The target was a glutaredoxin family protein, and the binder was a helical miniprotein of 86 residues.

Target sequence: MGHIIFYTQPNCSLCDDAKLQISFAQEDINIKVTEVNIQQDDVLNELYCLSVPVLIDKDTGETIQEGNIDFVTIINFFESKYE

Starting binder sequence: SNPKDVARFNKLRLQMIAAVDEYLEKYGDEDDIGRRFMQGMKRGLKRMRIDKEGKRHLRFFRRMLKKFKHTEELIEYVDLLLEVLN

Modelled complex:
Amino acid sequence: MGHIIFYTQPNCSLCDDAKLQISFAQEDINIKVTEVNIQQDDVLNELYCLSVPVLIDKDTGETIQEGNIDFVTIINFFESKYE
Amino acid sequence: SNPKDVARFNKLRLQMIAAVDEYLEKYGDEDDIGRRFMQGMKRGLKRMRIDKEGKRHLRFFRRMLKKFKHTEELIEYVDLLLEVLN
Repeated sequence: MGHIIFYTQPNCSLCDDAKLQISFAQEDINIKVTEVNIQQDDVLNELYCLSVPVLIDKDTGETIQEGNIDFVTIINFFESKYE
Repeated sequence: SNPKDVARFNKLRLQMIAAVDEYLEKYGDEDDIGRRFMQGMKRGLKRMRIDKEGKRHLRFFRRMLKKFKHTEELIEYVDLLLEVLN
């Protein structure tokens, strides 16, 4: 239904937390997640290395949340779009 | 929501936030997944709306809290909050 692009990197505790927050949201709503390791692409690393974790709505390009991620914000974002 | 129900909801919500902090202090190092759920739930409680969206989140919290140990007090707060919303 909804689709998140999850920009992340290894050795990033906030990114590890974000992965769990996304999984908690998936317990409540149907969302797809495309996980993108920014360190695999020099352009992505330049764009996001100071921002990860970053959650983007794939369908609209809108930023859902970045940095300090929580499942309530994720759920609210997609519920406002699919009512 | 009438002003009395709003005040009672907000009092219970703040009490539950404090109970989450106590849980994290006492049990937060025992279960990393549980710790992260409580942190996410606490953020949700801080911004919780007194409407059907808040009710939806409280029901979800209740289901998830059953998966973690030592959560009986937190579940009681969820039930009290749901009672005020209904």

The site on the target combined hydrophobic residues (Leu20, Phe24, Phe71, Val72, Ile75) with acidic ones (Asp17, Glu27, Asp28, Asp70, Glu79) and neutral polar ones such as Gln21, Thr73 and Asn76. The binder faced it with helices 2 and 3. All structures and binding outcomes below were computed, and none rests on an experimental measurement.

Each design made substitutions in the current lead, the best binder up to that point, beginning with the starting sequence.

## Design 1

With tyrosine in place of Phe60 and alanine in place of Lys67, predicted binding was greatly reduced. On helix 3, Phe60 had rested against target Glu27, Asp28, Phe71 and Ile75, while Lys67 had paired with target Glu27. The variant could not be placed reliably, so a poorly accommodated hydroxyl and a missing salt bridge remained only possible causes.

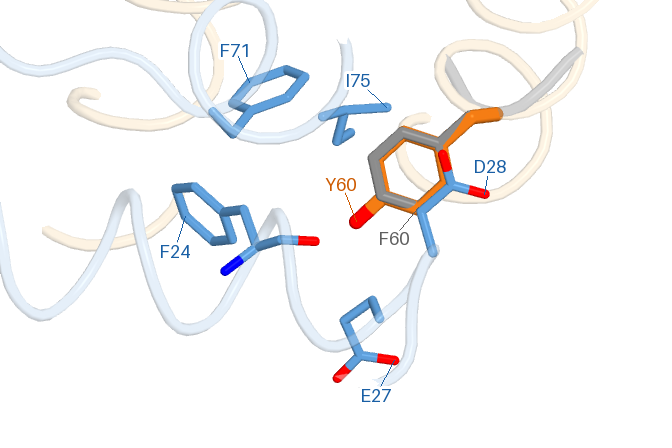
Tyrosine (orange) in place of Phe60 (gray), overlaid on the earlier pose beside target Phe24, Glu27, Asp28, Phe71 and Ile75 (blue). Dashes in these pictures mark polar contacts in a single prediction; the description keeps to bonds found in a majority of the models.

## Design 2

Histidine in place of Arg36 and alanine in place of Ile50 greatly increased predicted affinity. On helix 2, His36 gave up the salt bridge to target Asp17 but retained packing against Asp17 and Leu20 and a backbone hydrogen bond with Gln21, and it also reached target Phe24. Loop position 50 had no lasting target contact in either form.

Elsewhere, binder Met41 met target Phe71, and binder Glu53 exchanged its proximity to the like-charged target Glu79 for a hydrogen bond to Asn76. A compact ring may suit the surface beside Phe24, although neither substitution was tested alone. Both were carried into the new lead.

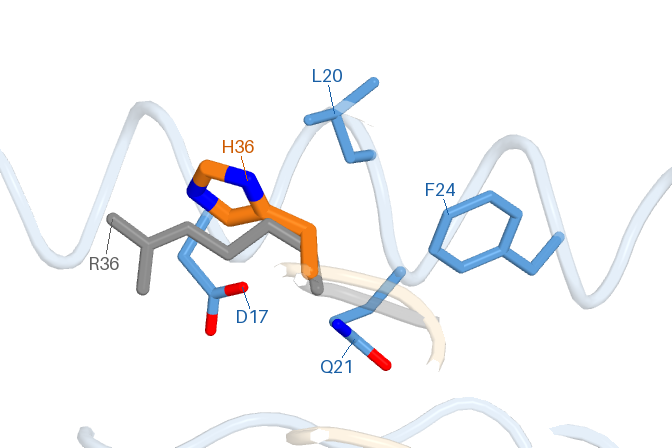
Histidine in place of Arg36, with target Asp17, Leu20, Gln21 and Phe24.

## Design 3

Asparagine in place of His57 and isoleucine in place of Phe60 had a positive predicted effect. Both helix 3 residues now touched less of the target: Asn57 kept Val72 and the hydrogen bond to Asn76, and Ile60 kept Asp28 and Ile75. Binder Arg56 traded its salt bridges for a hydrogen bond to target Asn76, and binder Met64 shifted from target Glu27 to Phe24. Smaller side chains perhaps let the helix settle better. This design became the current lead.

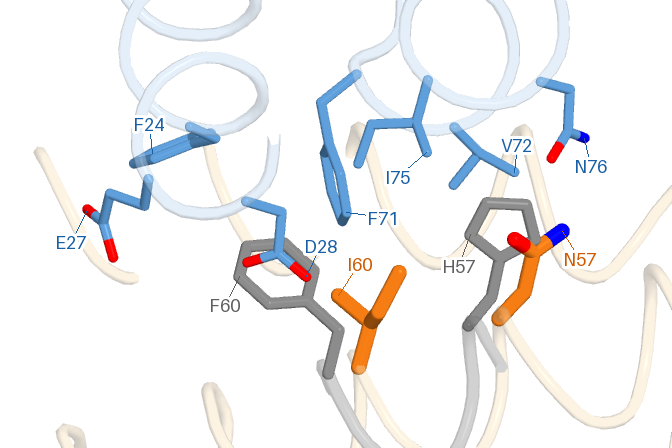
Isoleucine in place of Phe60 and asparagine in place of His57, with target Asp28, Val72, Ile75 and Asn76.

## Design 4

Glutamine in place of Arg43 and lysine in place of Arg47 made the design far less likely to bind, by the model. On helix 2, Lys47 preserved the salt bridge to target Asp70 and the hydrogen bond to Thr73. Gln43 still touched target Asp70 but lost the salt bridge to Asp17 and the hydrogen bond to the Ile69 backbone, making this shorter, neutral residue the likelier cause.

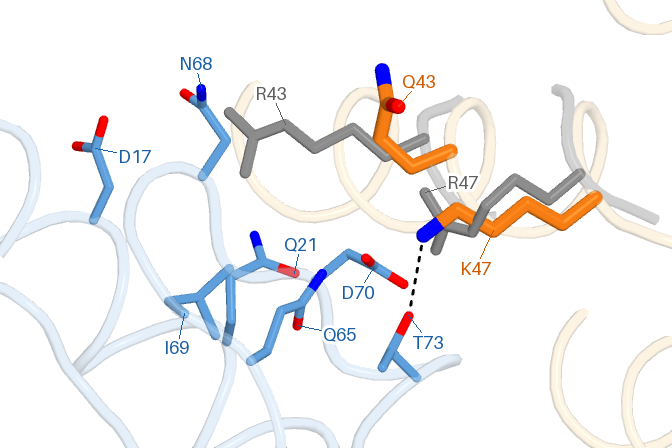
Glutamine in place of Arg43 and lysine in place of Arg47, with target Asp17, Ile69, Asp70 and Thr73.

## Design 5

With tyrosine in place of Met41 and asparagine in place of Arg56, predicted affinity decreased sharply. Met41, on helix 2, had contacted target Phe71, and Arg56, on helix 3, had reached target Asn76 and Glu79. No dependable complex emerged. A rigid ring may not fit where the flexible methionine lay.

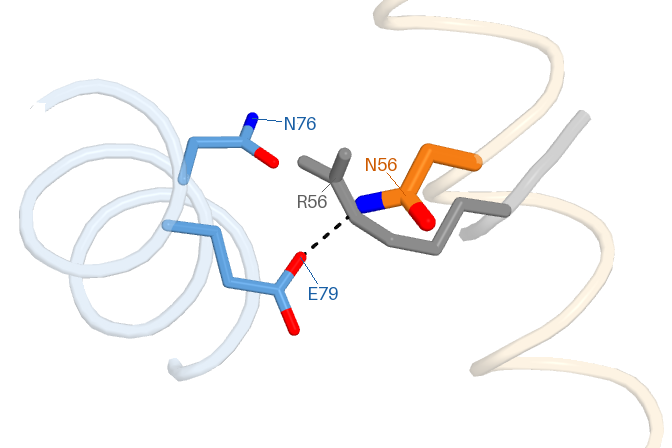
Asparagine in place of Arg56, with target Asn76 and Glu79.

## Design 6

The predicted effect of leucine in place of Met16 and tyrosine in place of His36 was strongly negative. Position 16, on helix 1, had no persistent target contact either way. Tyr36 kept most of histidine's contacts but lost the hydrogen bond to target Asp17. That loss may have mattered, as might altered packing within the binder.

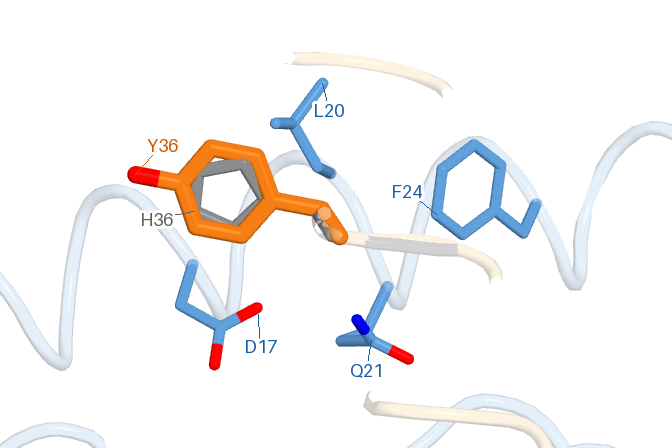
Tyrosine in place of His36, with target Asp17, Leu20, Gln21 and Phe24.

## Design 7

Histidine in place of Gly40 and serine in place of Asn57 greatly reduced predicted binding, and the binder's placement became uncertain. Gly40, on helix 2, had only grazed target Gln21, Asp70, Phe71 and Val72, and a ring there could crowd them. Serine might also be too short to keep Asn57's hydrogen bond to target Asn76.

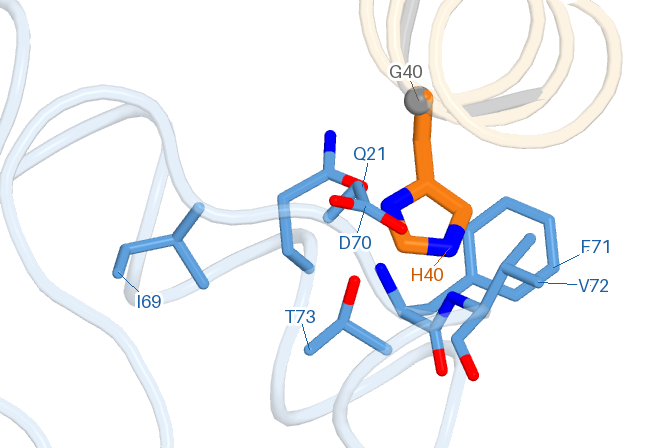
Histidine in place of Gly40, overlaid on the earlier pose beside target Gln21, Asp70, Phe71 and Val72.

## Design 8

With valine in place of both Ile33 and Phe37, the design was far less likely to bind, by the model. Both helix 2 residues had leaned on target Phe24, and Phe37 also on Phe71. No trustworthy arrangement was found, but the smaller valines plausibly left these aromatic rings poorly covered.

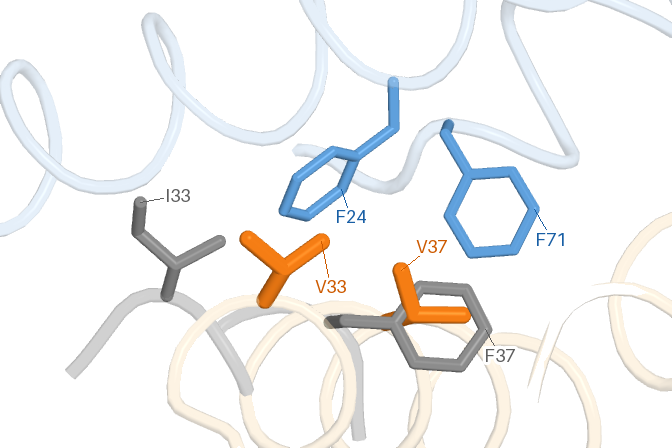
Valine in place of both Phe37 and Ile33, with target Phe24 and Phe71.

## Design 9

Asparagine in place of Arg56 and alanine in place of Ile60 left predicted binding essentially unchanged. Asn56 lost the hydrogen bond to target Asn76, as did binder Glu53, and Ala60 no longer reached target Ile75. Binder Met64 gained contact with target Phe71, perhaps in compensation. Tolerance of Asn56 here pointed to Tyr41 as the likelier problem in design 5. Neither substitution was kept.

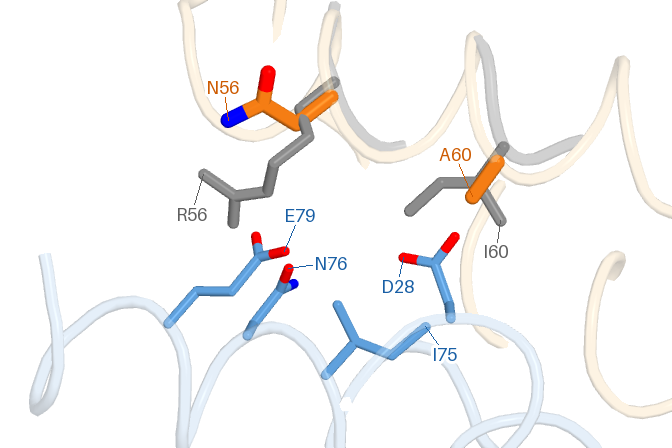
Asparagine in place of Arg56 and alanine in place of Ile60, with target Asp28, Ile75, Asn76 and Glu79.

## Design 10

Alanine in place of Gly40 and arginine in place of Glu53 decreased predicted affinity. Ala40 pressed against target Asp70 and Phe71, while Arg53, on helix 3, exchanged a hydrogen bond to target Asn76 for a salt bridge to Glu79. Binder Arg47 gained target Val72, but His36 lost target Phe24, Met41 lost target Phe71, and Arg43 lost its bridge to target Asp17. Even a methyl group at position 40 may therefore displace helix 2.

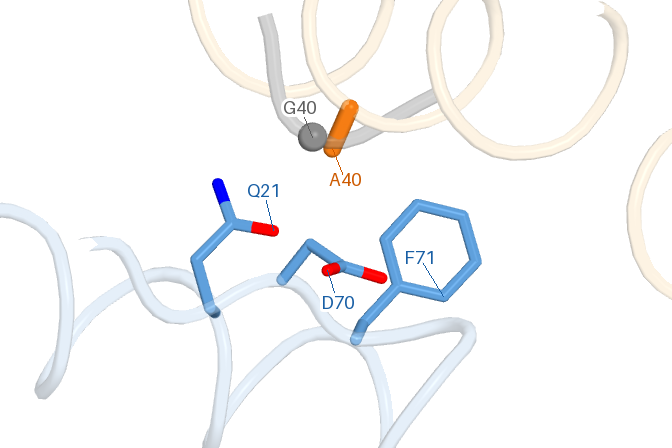
Alanine in place of Gly40, with target Gln21, Asp70 and Phe71.

## Design 11

Asparagine in place of His36 and valine in place of Phe37 had a large negative predicted effect. Both of the replaced rings had contacted target Phe24, so their removal could have stripped packing from that patch. The modelled complex was too uncertain to confirm this.

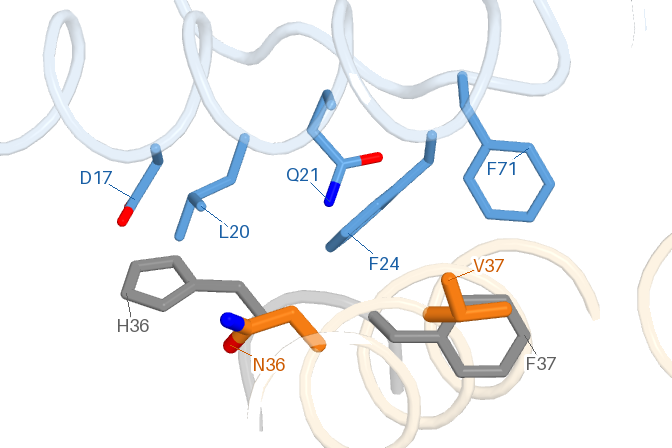
Asparagine in place of His36 and valine in place of Phe37, with target Asp17, Leu20, Phe24 and Phe71.

## Design 12

With lysine in place of Arg47 and valine in place of Ile60, predicted affinity held roughly steady. Lys47 again engaged target Asp70 and Thr73, and Val60 kept target Asp28 while losing Ile75. Either positive residue thus seemed adequate at position 47, further implicating Gln43 in design 4. The current lead was retained.

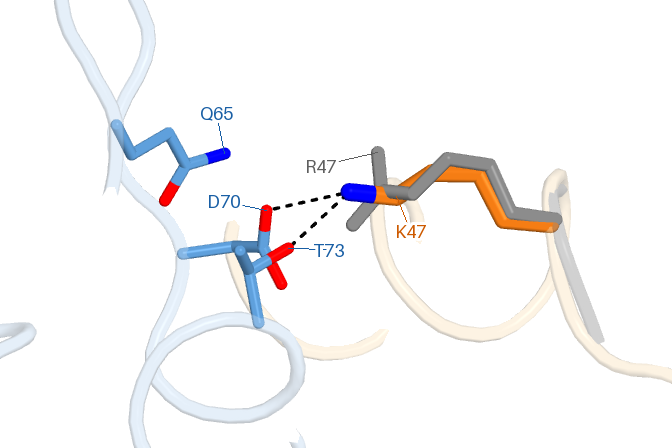
Lysine in place of Arg47, with target Gln65, Asp70 and Thr73.

## Design 13

Methionine in place of Ile33 and glutamine in place of Glu53 gave a design about as likely to bind as the current lead, by the model. Met33 reached target Leu20 as well as Phe24. Gln53 preserved the hydrogen bond to target Asn76, which apparently needed no charge, while binder Arg56 switched from that partner to a salt bridge with target Glu79. Neither substitution was adopted.

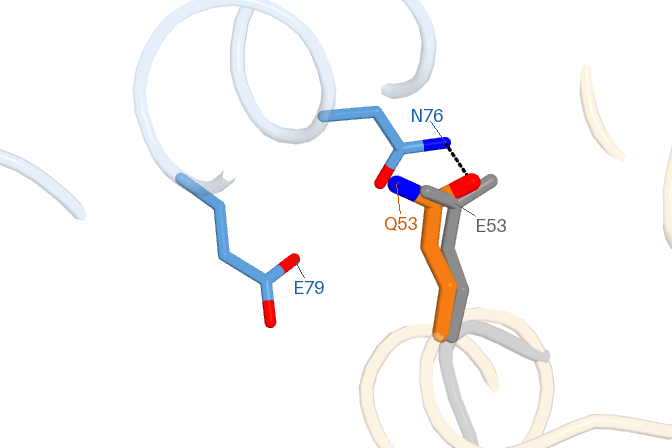
Glutamine in place of Glu53, with target Asn76 and Glu79.

## Design 14

With valine in place of Phe37 and arginine in place of Gly40, predicted binding was greatly reduced, and no bound position could be assigned with confidence. The pair removed a ring that had spanned target Phe24 and Phe71 and added bulk where glycine had skimmed the surface. Either change could have been responsible.

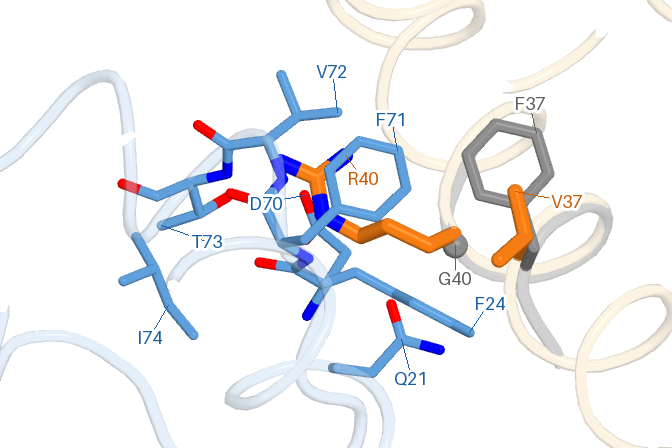
Arginine in place of Gly40 and valine in place of Phe37, overlaid on the earlier pose beside target Gln21, Phe24, Asp70 and Phe71.

## Design 15

Arginine in place of His36 and glutamate in place of Asn57 sharply decreased predicted affinity. Arg36 restored the salt bridge to target Asp17 but lost Phe24. Glu57 still contacted target Val72 and Asn76, yet brought negative charge toward an acidic surface. Lost ring packing and charge repulsion were both plausible causes.

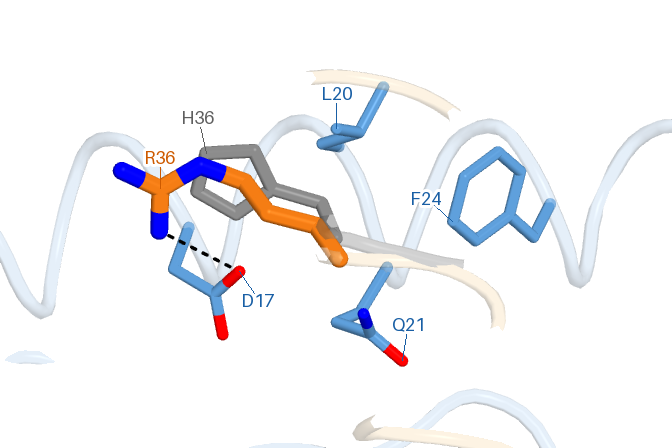
Arginine in place of His36, with target Asp17, Leu20, Gln21 and Phe24.

## Design 16

For alanine in place of Ile33 and histidine in place of Arg43, the predicted effect was strongly negative. Ala33 scarcely reached target Phe24. His43, like glutamine before it, stayed against target Asp70 without bonding to Asp17 or the Ile69 backbone. Hydrophobic and polar contacts were lost together, so their contributions could not be separated.

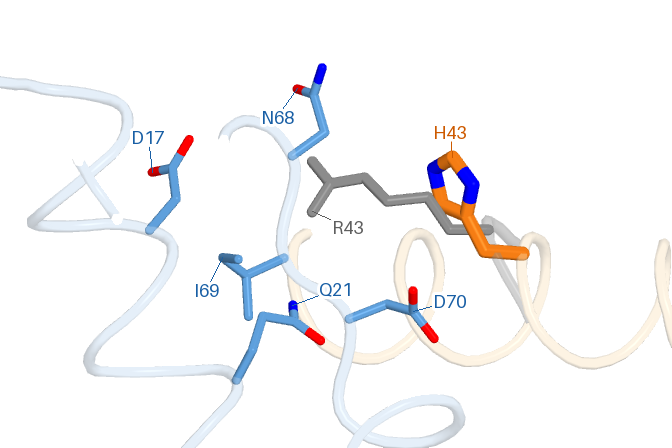
Histidine in place of Arg43, with target Asp17, Ile69 and Asp70.

## Design 17

Arginine in place of Glu53 and lysine in place of Leu80 had a roughly neutral predicted effect. Arg53 lay against target Asn76, although neither it nor binder Arg56 now formed a hydrogen bond there. Binder position 80, on helix 4, had no stable target contact. The tolerance of Arg53 suggested that Ala40 lay behind the decrease in design 10. The current lead stayed as it was.

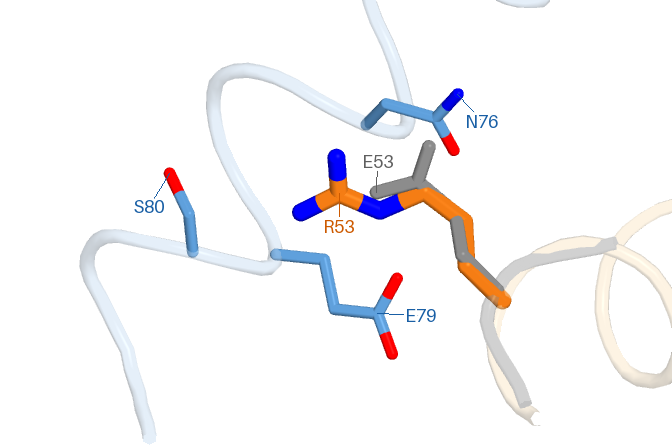
Arginine in place of Glu53, with target Asn76, Glu79 and Ser80.

## Design 18

Lysine in place of Ile33 and arginine in place of His36 made binding far less likely, by the model. Lys33 still touched target Phe24, but placed a charge beside a hydrophobic patch. Arg36 once more paired with target Asp17 while missing Phe24, consistent with a preference for histidine at this position.

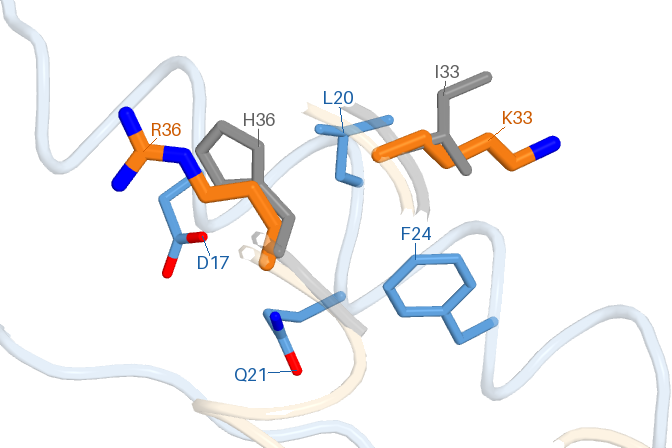
Arginine in place of His36 and lysine in place of Ile33, with target Asp17, Leu20, Gln21 and Phe24.

## Design 19

With lysine in place of Arg43 and glutamate in place of Arg47, predicted affinity decreased steeply. Lys43 left target Asp17 and Ile69 to bond with Asp70 and the Asn68 backbone. Glu47 lost the links to target Asp70 and Thr73, probably because the aspartate repelled it.

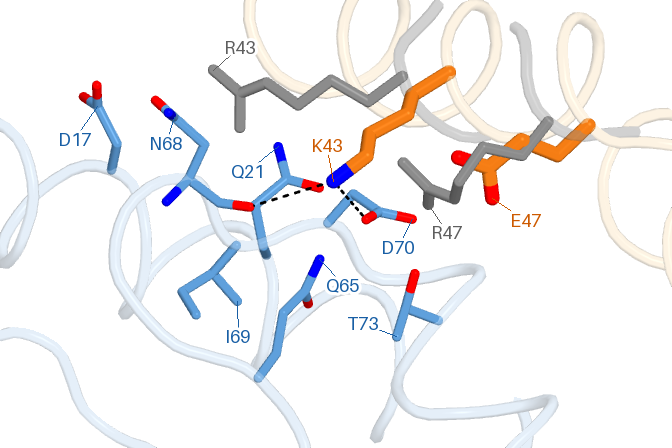
Lysine in place of Arg43 and glutamate in place of Arg47, with target Asp17, Asn68, Ile69, Asp70 and Thr73.

## The final lead

Design 3 was the best overall, with predicted binding greatly improved over the start. It carried histidine in place of Arg36, alanine in place of Ile50, asparagine in place of His57 and isoleucine in place of Phe60.

Final binder sequence: SNPKDVARFNKLRLQMIAAVDEYLEKYGDEDDIGRHFMQGMKRGLKRMRADKEGKRNLRIFRRMLKKFKHTEELIEYVDLLLEVLN

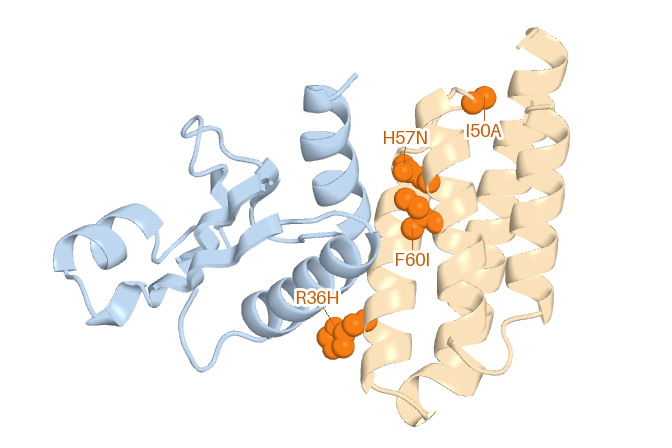
The final complex, with the target in pale blue, the binder in pale orange and side chains that differ from the start as orange spheres.

## What the predictions favored

Because substitutions came in pairs, these preferences are inferences. Binder helix 2 appeared to carry the interface. Against target Phe24 and Phe71, the predictions favored a sizeable hydrophobic residue at position 33 (isoleucine or methionine), phenylalanine at 37 and methionine at 41, with glycine at 40 allowing a close approach. Histidine at 36 combined packing against target Phe24 with a hydrogen bond to Asp17. Arginine was preferred at 43, where it linked target Asp17 and the Ile69 backbone, whereas arginine or lysine served at 47, opposite target Asp70.

Helix 3 seemed more permissive. Position 53 accepted glutamate, glutamine or arginine, position 56 arginine or asparagine, and position 60 isoleucine, valine or alanine. Asparagine at 57, bonded to target Asn76, featured in all the highest-ranked designs. Binder Phe61 and Met64 added hydrophobic packing, and Arg63 and Lys67 paired with target Asp28 and Glu27, though none was tested alone.

The predictions argued against adding bulk at binder positions 40 or 41, shrinking 33 or 37, replacing His36 or Arg43, and presenting negative charge to this acidic site from 47 or, less certainly, 57.